The site on this BrnT family toxin, a bacterial protein, poses a mixed chemical problem. Acidic side chains sit among aromatic and aliphatic ones on its strands, and the chain ends in a greasy tail, so an antibody Fv has to cover nonpolar surface while still satisfying charges and exposed backbone. All structures and binding effects here are computed, and none has been measured.

Target: MKLVWDTQKRNKNLQKHGLAFEDADQVFMRPTLEFLDDRFEYGEDRWIAIGMLGVQCVALVYTEQGEALRVISMRKATKEEQNAYEKAVLF

Starting Fv: VH: QVKLVESGGGVVQPGRSLRLSCEASGFSLSDTDTHWVRQAPGKGLEWVAVITNNGLRKYYADSVKGRFTISRDNSKNTVFMQMDSLRAEDTAVYYCHRNEVISDLVFDYWGQGTLVTVSS VL: DIQMTQSPSTLSASVGDRVTITCRASQSIGNYFAWYQQKAGKAPKLLIYKATSLQSGVPSRFSGSGSETDFTLTISSLQPDDVATYYCQQLGMYPFTFGQGTKVEIK

In silico complex, binder last:
Amino acid sequence: MKLVWDTQKRNKNLQKHGLAFEDADQVFMRPTLEFLDDRFEYGEDRWIAIGMLGVQCVALVYTEQGEALRVISMRKATKEEQNAYEKAVLF
Amino acid sequence: QVKLVESGGGVVQPGRSLRLSCEASGFSLSDTDTHWVRQAPGKGLEWVAVITNNGLRKYYADSVKGRFTISRDNSKNTVFMQMDSLRAEDTAVYYCHRNEVISDLVFDYWGQGTLVTVSS
Amino acid sequence: DIQMTQSPSTLSASVGDRVTITCRASQSIGNYFAWYQQKAGKAPKLLIYKATSLQSGVPSRFSGSGSETDFTLTISSLQPDDVATYYCQQLGMYPFTFGQGTKVEIK
């Protein structure tokens, strides 16, 4: 699976949240709880993946770009998101 | 009633291709991930591949990576596995497998399996 | 990849015996772990999910324990209907590898 991103967004996300987009592949190698992100009309389908990076529960926003996945943002999951993850991800 | 039906198995020579289908009824492919699990005659279970519920992420066992391709067609409610460059060690019954979690209840679904035999 | 080492490979016991089957993961997987039963000529059937949770419709004589790397399936009193092959599977990281299986037989 190939990951891509905008370098400026990657740097801003790292500065703001302390999470590097390079670590998104580790999140994707483990089970995730995923939702379509319908907060805005983006002109593309964006997905929110709730998953784990080490012991940290994270929320990762991504979209399809060609045969790659484009990482848009990554942040620590909220308590509510972490609870939903723990209930829904049984496998 | 939820049902998974595999098809597309058969006898082929090494180096040839087959395409397996897993047709779901009673639920949508966009609801859960779909897995392929295989079992060689007299042997144990081997996880082969997955396609995620949104169809965007696909993972493969190392033994099939680069040769097998999982895909789906939501209009047919069907997951496919294209198997290229088949080898004798790919001989197995191939199952499709899904789970569904509804209100904390787990529903576990397997198809009946389809036999692939790769021999000279 | 995470390797799952299951033991024993074959187990022969009498009706009513307590039976244990073990599975070890090559690295920690938390509780992302399942046990399956497979009877001859049939597809596998889920017994235990999340390492310890009994699937609906599975007899209460089955139980699962363990976490991280060491997992056990216990049948408290073996019944003839329990003649089958049992598999563990880790679900903590792709690829979701299975153990080699344990064939359970009645003496």
């Amino acid at each position: 699976m190939k990951l891509v991103w905008d370098t400026q967004k990657r740097n801003k996300n790292l500065q703001k949240h302390g999470l590097a987009f390079e670590d998104a592949d580790q999140v994707f190698m483990r089970p995730t709880l995923e939702f379509l992100d319908d907060r805005f009309e983006y002109g593309e389908d964006r997905w929110i993946a709730i998953g784990m990076l080490g012991v940290q529960c994270v929320a990762l926003v991504y979209t399809e770009q060609g045969e790659a996945l484009r990482v848009i943002s990554m942040r620590k999951a909220t308590k509510e998101e972490q609870n939903a993850y723990e209930k829904a991800v049984l496998f | 009633q939820v049902k998974l039906v595999e098809s597309g198995g058969g006898v082929v020579q090494p180096g040839r291709s087959l395409r397996l289908s897993c047709e779901a009824s009673g639920f949508s492919l966009s609801d859960t991930d779909t897995h392929w699990v295989r079992q060689a005659p007299g042997k144990g279970l081997e996880w082969v591949a997955v396609i995620t519920n949104n169809g965007l992420r696909k993972y493969y066992a190392d033994s099939v990576k680069g040769r097998f391709t999982i895909s789906r067609d939501n209009s047919k409610n069907t997951v496919f596995m294209q198997m290229d460059s088949l080898r004798a060690e790919d001989t197995a019954v191939y199952y499709c497998h899904r789970n569904e979690v509804i209100s904390d209840l787990v529903f576990d679904y397997w198809g009946q399996g389809t036999l692939v035999t790769v021999s000279s | 990849d995470i390797q799952m080492t299951q033991s024993p490979s074959t187990l022969s016991a009498s009706v009513g015996d307590r039976v244990t089957i073990t599975c070890r993961a090559s690295q920690s997987i938390g509780n992302y772990f399942a046990w399956y039963q497979q009877k001859a000529g049939k597809a596998p059937k889920l017994l235990i999910y999340k390492a310890t949770s009994l699937q609906s419709g599975v007899p209460s004589r089955f139980s699962g324990s363990g976490s991280e790397t060491d997992f056990t399936l216990t049948i408290s009193s073996l019944q003839p209907d329990d003649v089958a092959t049992y598999y563990c599977q880790q679900l903590g990281m792709y690829p979701f590898t299975f153990g080699q299986g344990t064939k359970v037989e009645i003496k």

Numbering runs sequentially along each chain rather than by an antibody scheme. Binder residues are marked VH or VL, and unmarked residues are the target's. Each mutant is built on the running best and compared with it, beginning with the starting Fv.

The VH D33N + VL Y32I mutant is predicted to gain affinity. VH Asp33 has no stable contact, whereas VH Asn33 hydrogen-bonds to the backbone of the terminal Phe91, where a neutral amide plausibly suits better than an acid. VL Tyr32 rests against Val89, but VL Ile32 only grazes Pro31 and Tyr85, and Val89 now meets VH Val101, VH Val106 and VL Tyr49. Neither edit can be credited alone, and both carry forward.

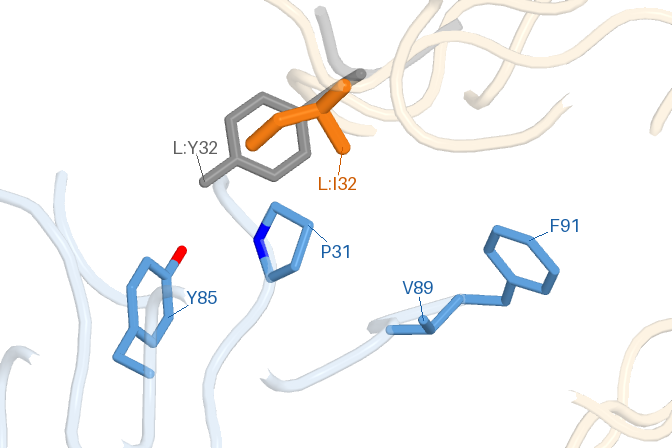
VL Y32I with Pro31, Tyr85, Val89 and Phe91; in close-ups the old side chain is gray, the new one orange and target residues blue. Only one of the repeated predictions is pictured each time, with dashes for its possible hydrogen bonds; only those that persist from model to model count as bonds in the text.

Applied to the running best, VH N54M is predicted to disfavor binding. VH Asn54 hydrogen-bonds to Glu34 and Tyr62 while lying against Trp47. Methionine still touches Trp47 and bonds to Glu34 through its backbone, but the Tyr62 bond goes and the pose shifts. This spot seems to prefer a small polar side chain.

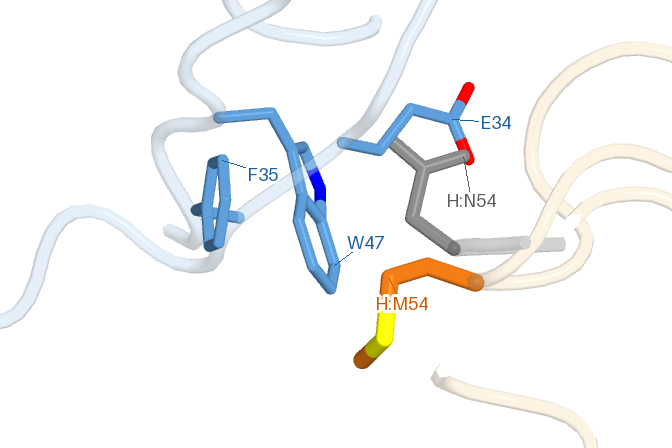
VH N54M with Glu34, Phe35 and Trp47, the old binder overlaid on the new pose.

The predicted outcome for VL G92L is a large loss. VL Gly92 just brushes Met29, Arg30 and Pro31. Leucine presses against Arg30, and Val89 loses the contacts it had just gained. Probably the loop has little room here, or needs glycine's backbone freedom.

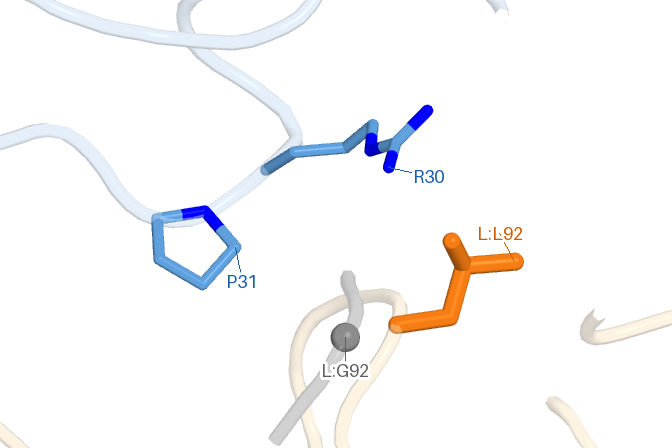
VL G92L with Arg30 and Pro31.

The computed binding verdict for VH Y59I + VL L91P: worsened. VH Tyr59 covers Met1 and Met29 and hydrogen-bonds to the Phe28 backbone, while isoleucine, shorter and without a hydroxyl, makes no lasting contact. Proline at VL 91 still touches Phe91, as leucine does. The pose shifts and VH Arg57 loses its salt bridge to Glu34, though the blame can't be divided between the edits.

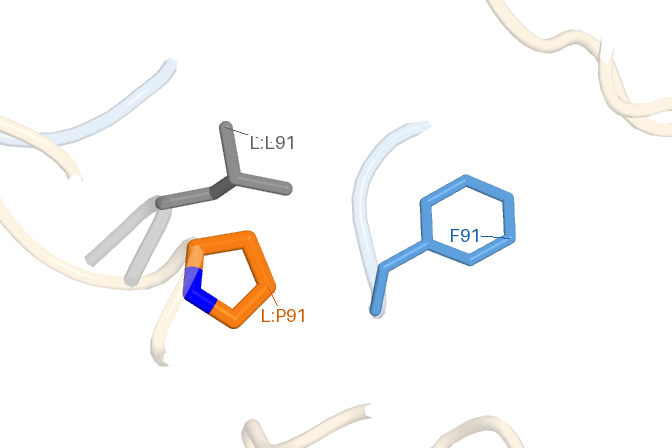
VL L91P with Phe91.

In the VL G92R mutant, the modelled interaction is weakened. Arginine puts a positive charge against Arg30, and VL Met93 loses touch with Met29. Repulsion may contribute, but neutral leucine fares worse, so giving up glycine looks like the shared problem.

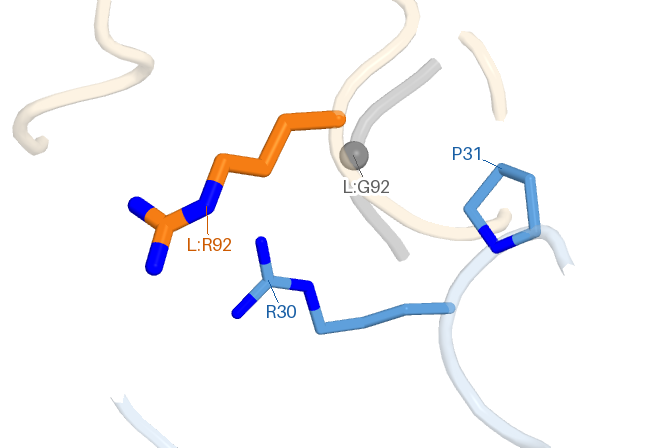
VL G92R with Arg30 and Pro31.

Once VL G92R + VL Y94R is introduced, the Fv is expected to be a much weaker binder. VL Tyr94 normally lies against Met29 and pairs with it backbone to backbone. The mutant can't be placed reliably on the target, so there are no new contacts to read. It fares worse than VL G92R alone, suggesting an added cost from losing the tyrosine or bringing more positive charge toward Arg30.

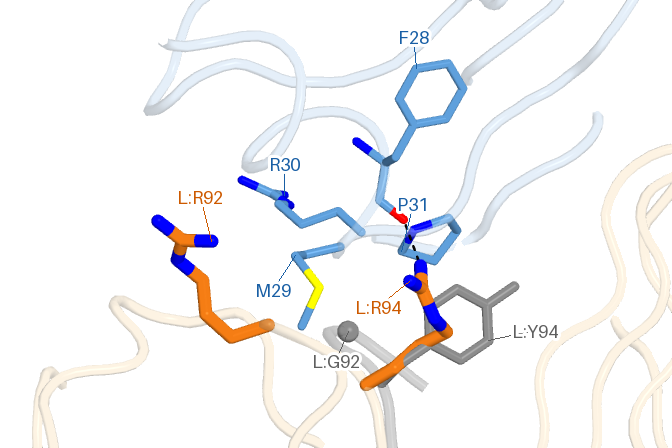
VL G92R + VL Y94R with Phe28, Met29, Arg30 and Pro31.

The VH N33Y mutant roughly keeps its predicted affinity. Tyrosine trades asparagine's bond to Phe91 for hydrogen bonds to Thr32, including its backbone. VH Asp104 gains a salt bridge to Lys87, while some contact with Met29 and Val89 goes. The exchange appears even, and VH Asn33 stays.

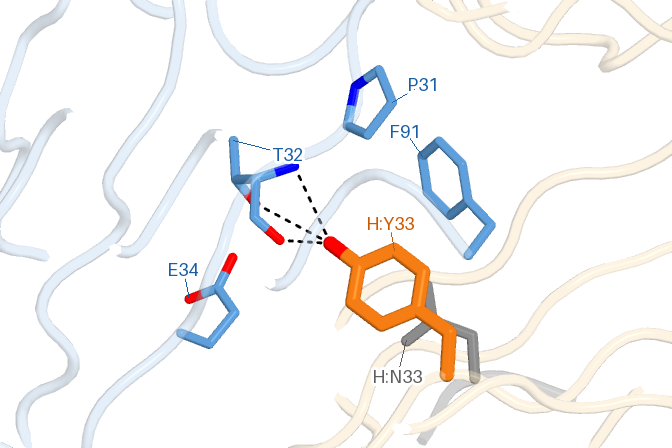
VH N33Y with Pro31, Thr32, Glu34 and Phe91.

Applied to the running best, VH Y59W + VL G92P strongly disfavors binding in the prediction, and no trustworthy complex emerges. Tryptophan is bulkier than tyrosine and lacks the hydroxyl available to bond to Phe28, while proline stiffens the loop beside Arg30. Either could be responsible.

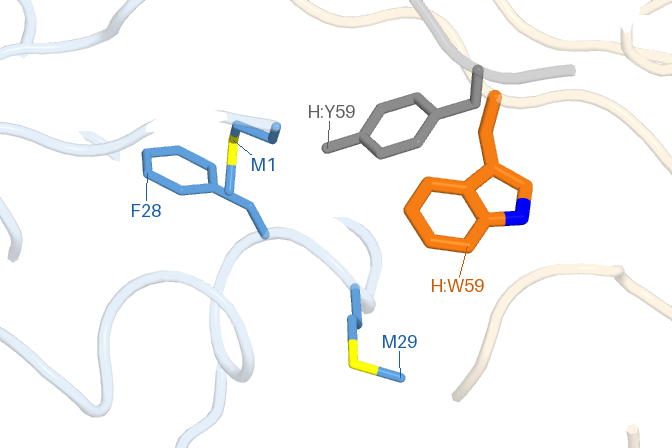
VH Y59W with Met1, Phe28 and Met29.

For VL I32V + VL Y94R, the computed outcome is a loss. Valine touches Arg30 and Phe91, where isoleucine skims Pro31 and Tyr85. Arginine keeps tyrosine's contacts with Met29 and adds a bond to the Phe28 backbone. However, the pose shifts, VH Asn54 lets go of Glu34 and Trp47, and VH Asn33 releases Phe91. Local gains seem to be paid for elsewhere, with neither edit isolated as the cause.

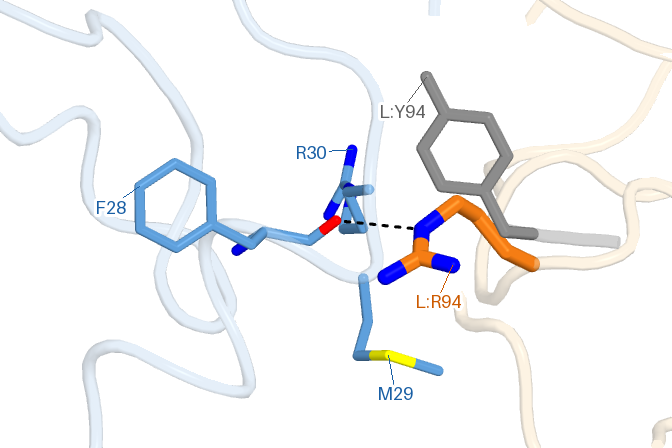
VL Y94R with Phe28, Met29 and Arg30.

The predicted binding verdict for VH N53F: improved. VH Asn53 hardly reaches Glu34, whereas phenylalanine lies against both Glu34 and Trp47, probably covering aromatic surface that was going unused. The tail contacts move toward Leu90, and the bonds from VH Asn33 to Phe91 and VH Asn54 to Glu34 lapse. The edit joins the running best.

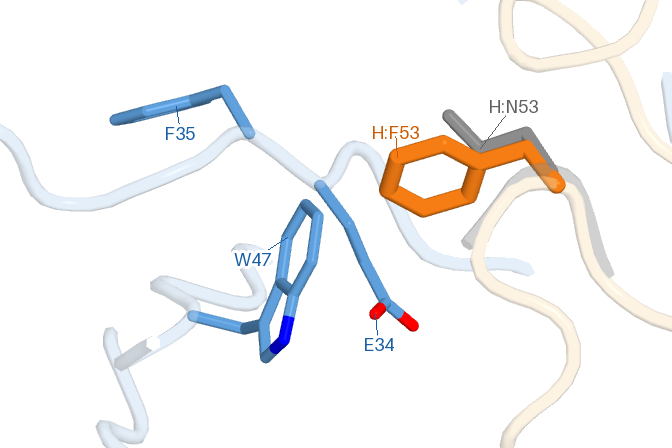
VH N53F with Glu34, Phe35 and Trp47.

In the VH N99R mutant, the modelled interaction is about preserved. VH Asn99 touches Phe91, and arginine does too, while also contacting Leu90 and bonding to its backbone. VH Asn33 regains its Phe91 bond. The contacts don't explain why this brings no benefit, and the edit is not kept.

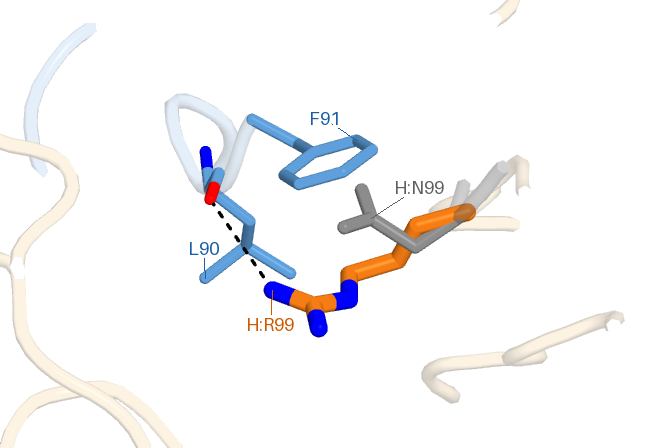
VH N99R with Leu90 and Phe91.

With VH R57E introduced, the Fv becomes a far weaker binder by prediction. VH Arg57 lies along Met1, Phe28 and Leu69, hydrogen-bonds to Thr32 and the Phe28 backbone, and forms a salt bridge with Glu34. The glutamate version finds no dependable placement, presumably because a shorter, negative side chain can't do those jobs and would repel Glu34.

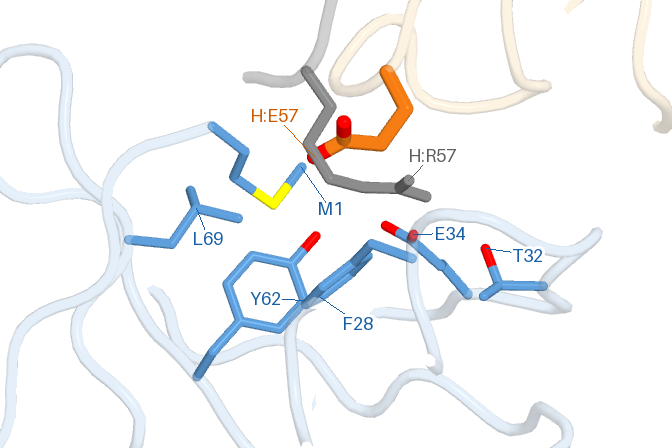
VH R57E with Met1, Phe28, Thr32, Glu34, Tyr62 and Leu69.

The VH N99I mutant is expected to keep about the same affinity. Isoleucine touches Phe91 just as asparagine does. Since polar, charged and aliphatic residues perform alike, simple contact with Phe91 seems sufficient here. VH Asn99 remains.

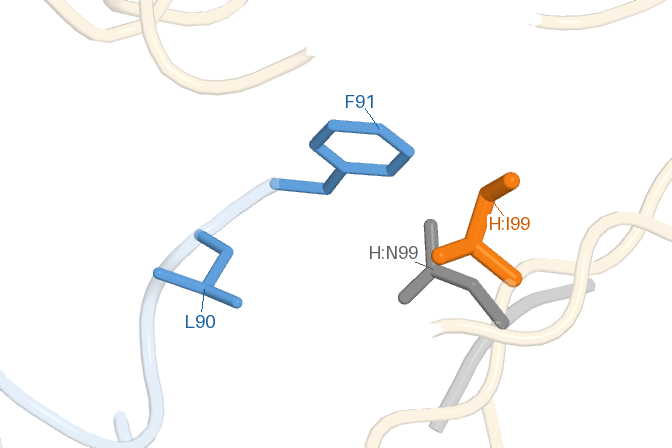
VH N99I with Leu90 and Phe91.

On the running best, VH L56S is predicted to disfavor binding heavily. VH Leu56 sits against Glu64 and Leu69. Serine hydrogen-bonds to Tyr62 and, through its backbone, to Glu64, but it no longer reaches Leu69, and VH Arg57 loses its Phe28 bond. The new polar contacts apparently can't replace leucine's nonpolar bulk.

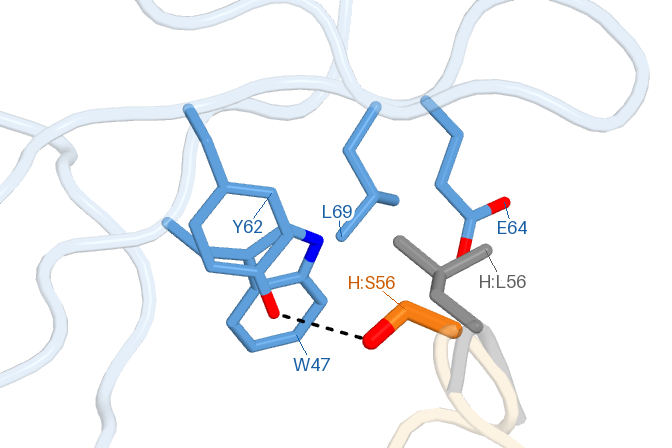
VH L56S with Trp47, Tyr62, Glu64 and Leu69.

The modelled outcome for VL Y94V is a large loss, with no credible bound arrangement. Tyrosine supplies both side-chain contact and backbone pairing with Met29, and arginine retains both in one mutant. Short, β-branched valine may lack the reach or disturb the loop's backbone.

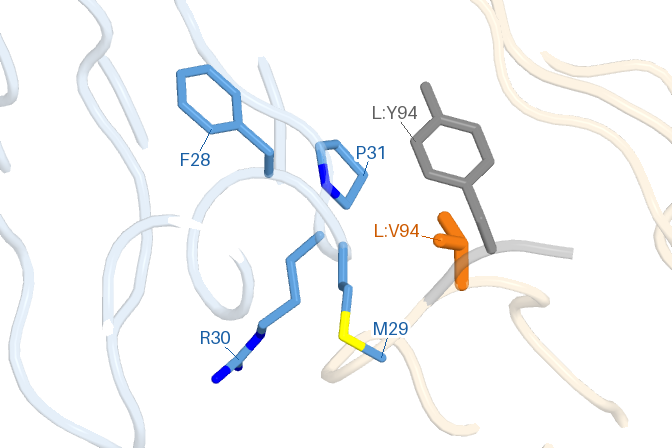
VL Y94V with Phe28, Met29, Arg30 and Pro31.

The computed binding verdict for VH V101S: improved. VH Val101 touches Leu90, whereas serine sits against Val89. VH Val106 and VL Tyr49 switch to Val89 as well, and VH Asn33 recovers its bond to Phe91. Serine makes no hydrogen bond to the target itself, so its smaller size may let the tail settle better. The edit is kept.

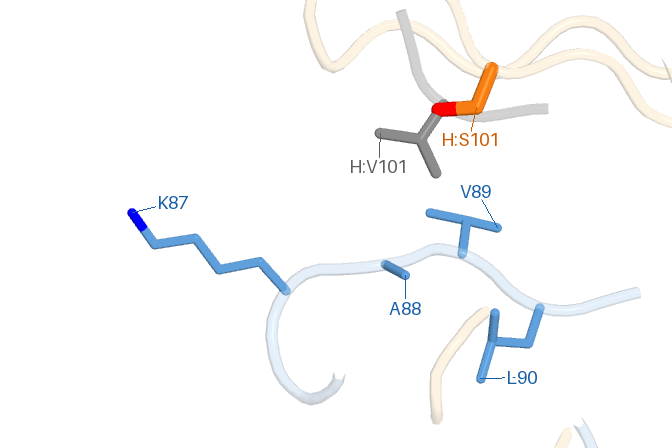
VH V101S with Lys87, Ala88, Val89 and Leu90.

That mutant, VH D33N + VH N53F + VH V101S + VL Y32I relative to the start, is the overall best. Its interface is modelled with confidence, and it is predicted to bind far better than the starting Fv.

Final Fv: VH: QVKLVESGGGVVQPGRSLRLSCEASGFSLSDTNTHWVRQAPGKGLEWVAVITFNGLRKYYADSVKGRFTISRDNSKNTVFMQMDSLRAEDTAVYYCHRNESISDLVFDYWGQGTLVTVSS VL: DIQMTQSPSTLSASVGDRVTITCRASQSIGNIFAWYQQKAGKAPKLLIYKATSLQSGVPSRFSGSGSETDFTLTISSLQPDDVATYYCQQLGMYPFTFGQGTKVEIK

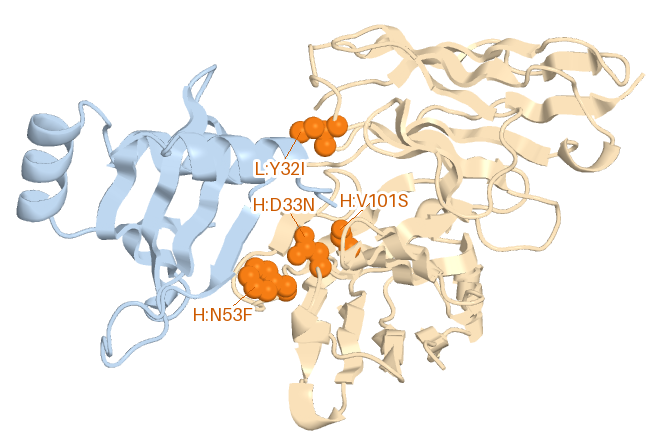
The whole final complex, with the target pale blue, the binder pale orange and side chains that differ from the start as orange spheres.

The predictions favor a binder that holds three neighbouring patches. On the strands, CDR-H2 wants an aromatic at VH 53 against Glu34 and Trp47, a small polar residue at VH 54 for Tyr62, a sizeable aliphatic at VH 56 against Leu69, and arginine at VH 57 for Glu34. Around Phe28 and Met29, they favor tyrosine at VL 94 and glycine at VL 92. Tyrosine at VH 59 also looks worth keeping, though it is only ever changed alongside another edit.

At the tail, the favored design surrounds Val89 and Phe91 with VL Leu46, VL Tyr49, VL Leu91 and VH Val106, while VL Lys50 bonds to the backbone of Glu86, Lys87 and Ala88. It uses a small residue at VH 101 and a neutral hydrogen-bonding one at VH 33, and VH 99 is permissive. The predictions argue against an acid at VH 57, methionine at VH 54, replacing VL Gly92, or shrinking VH Leu56 or VL Tyr94, even when the swap adds hydrogen bonds.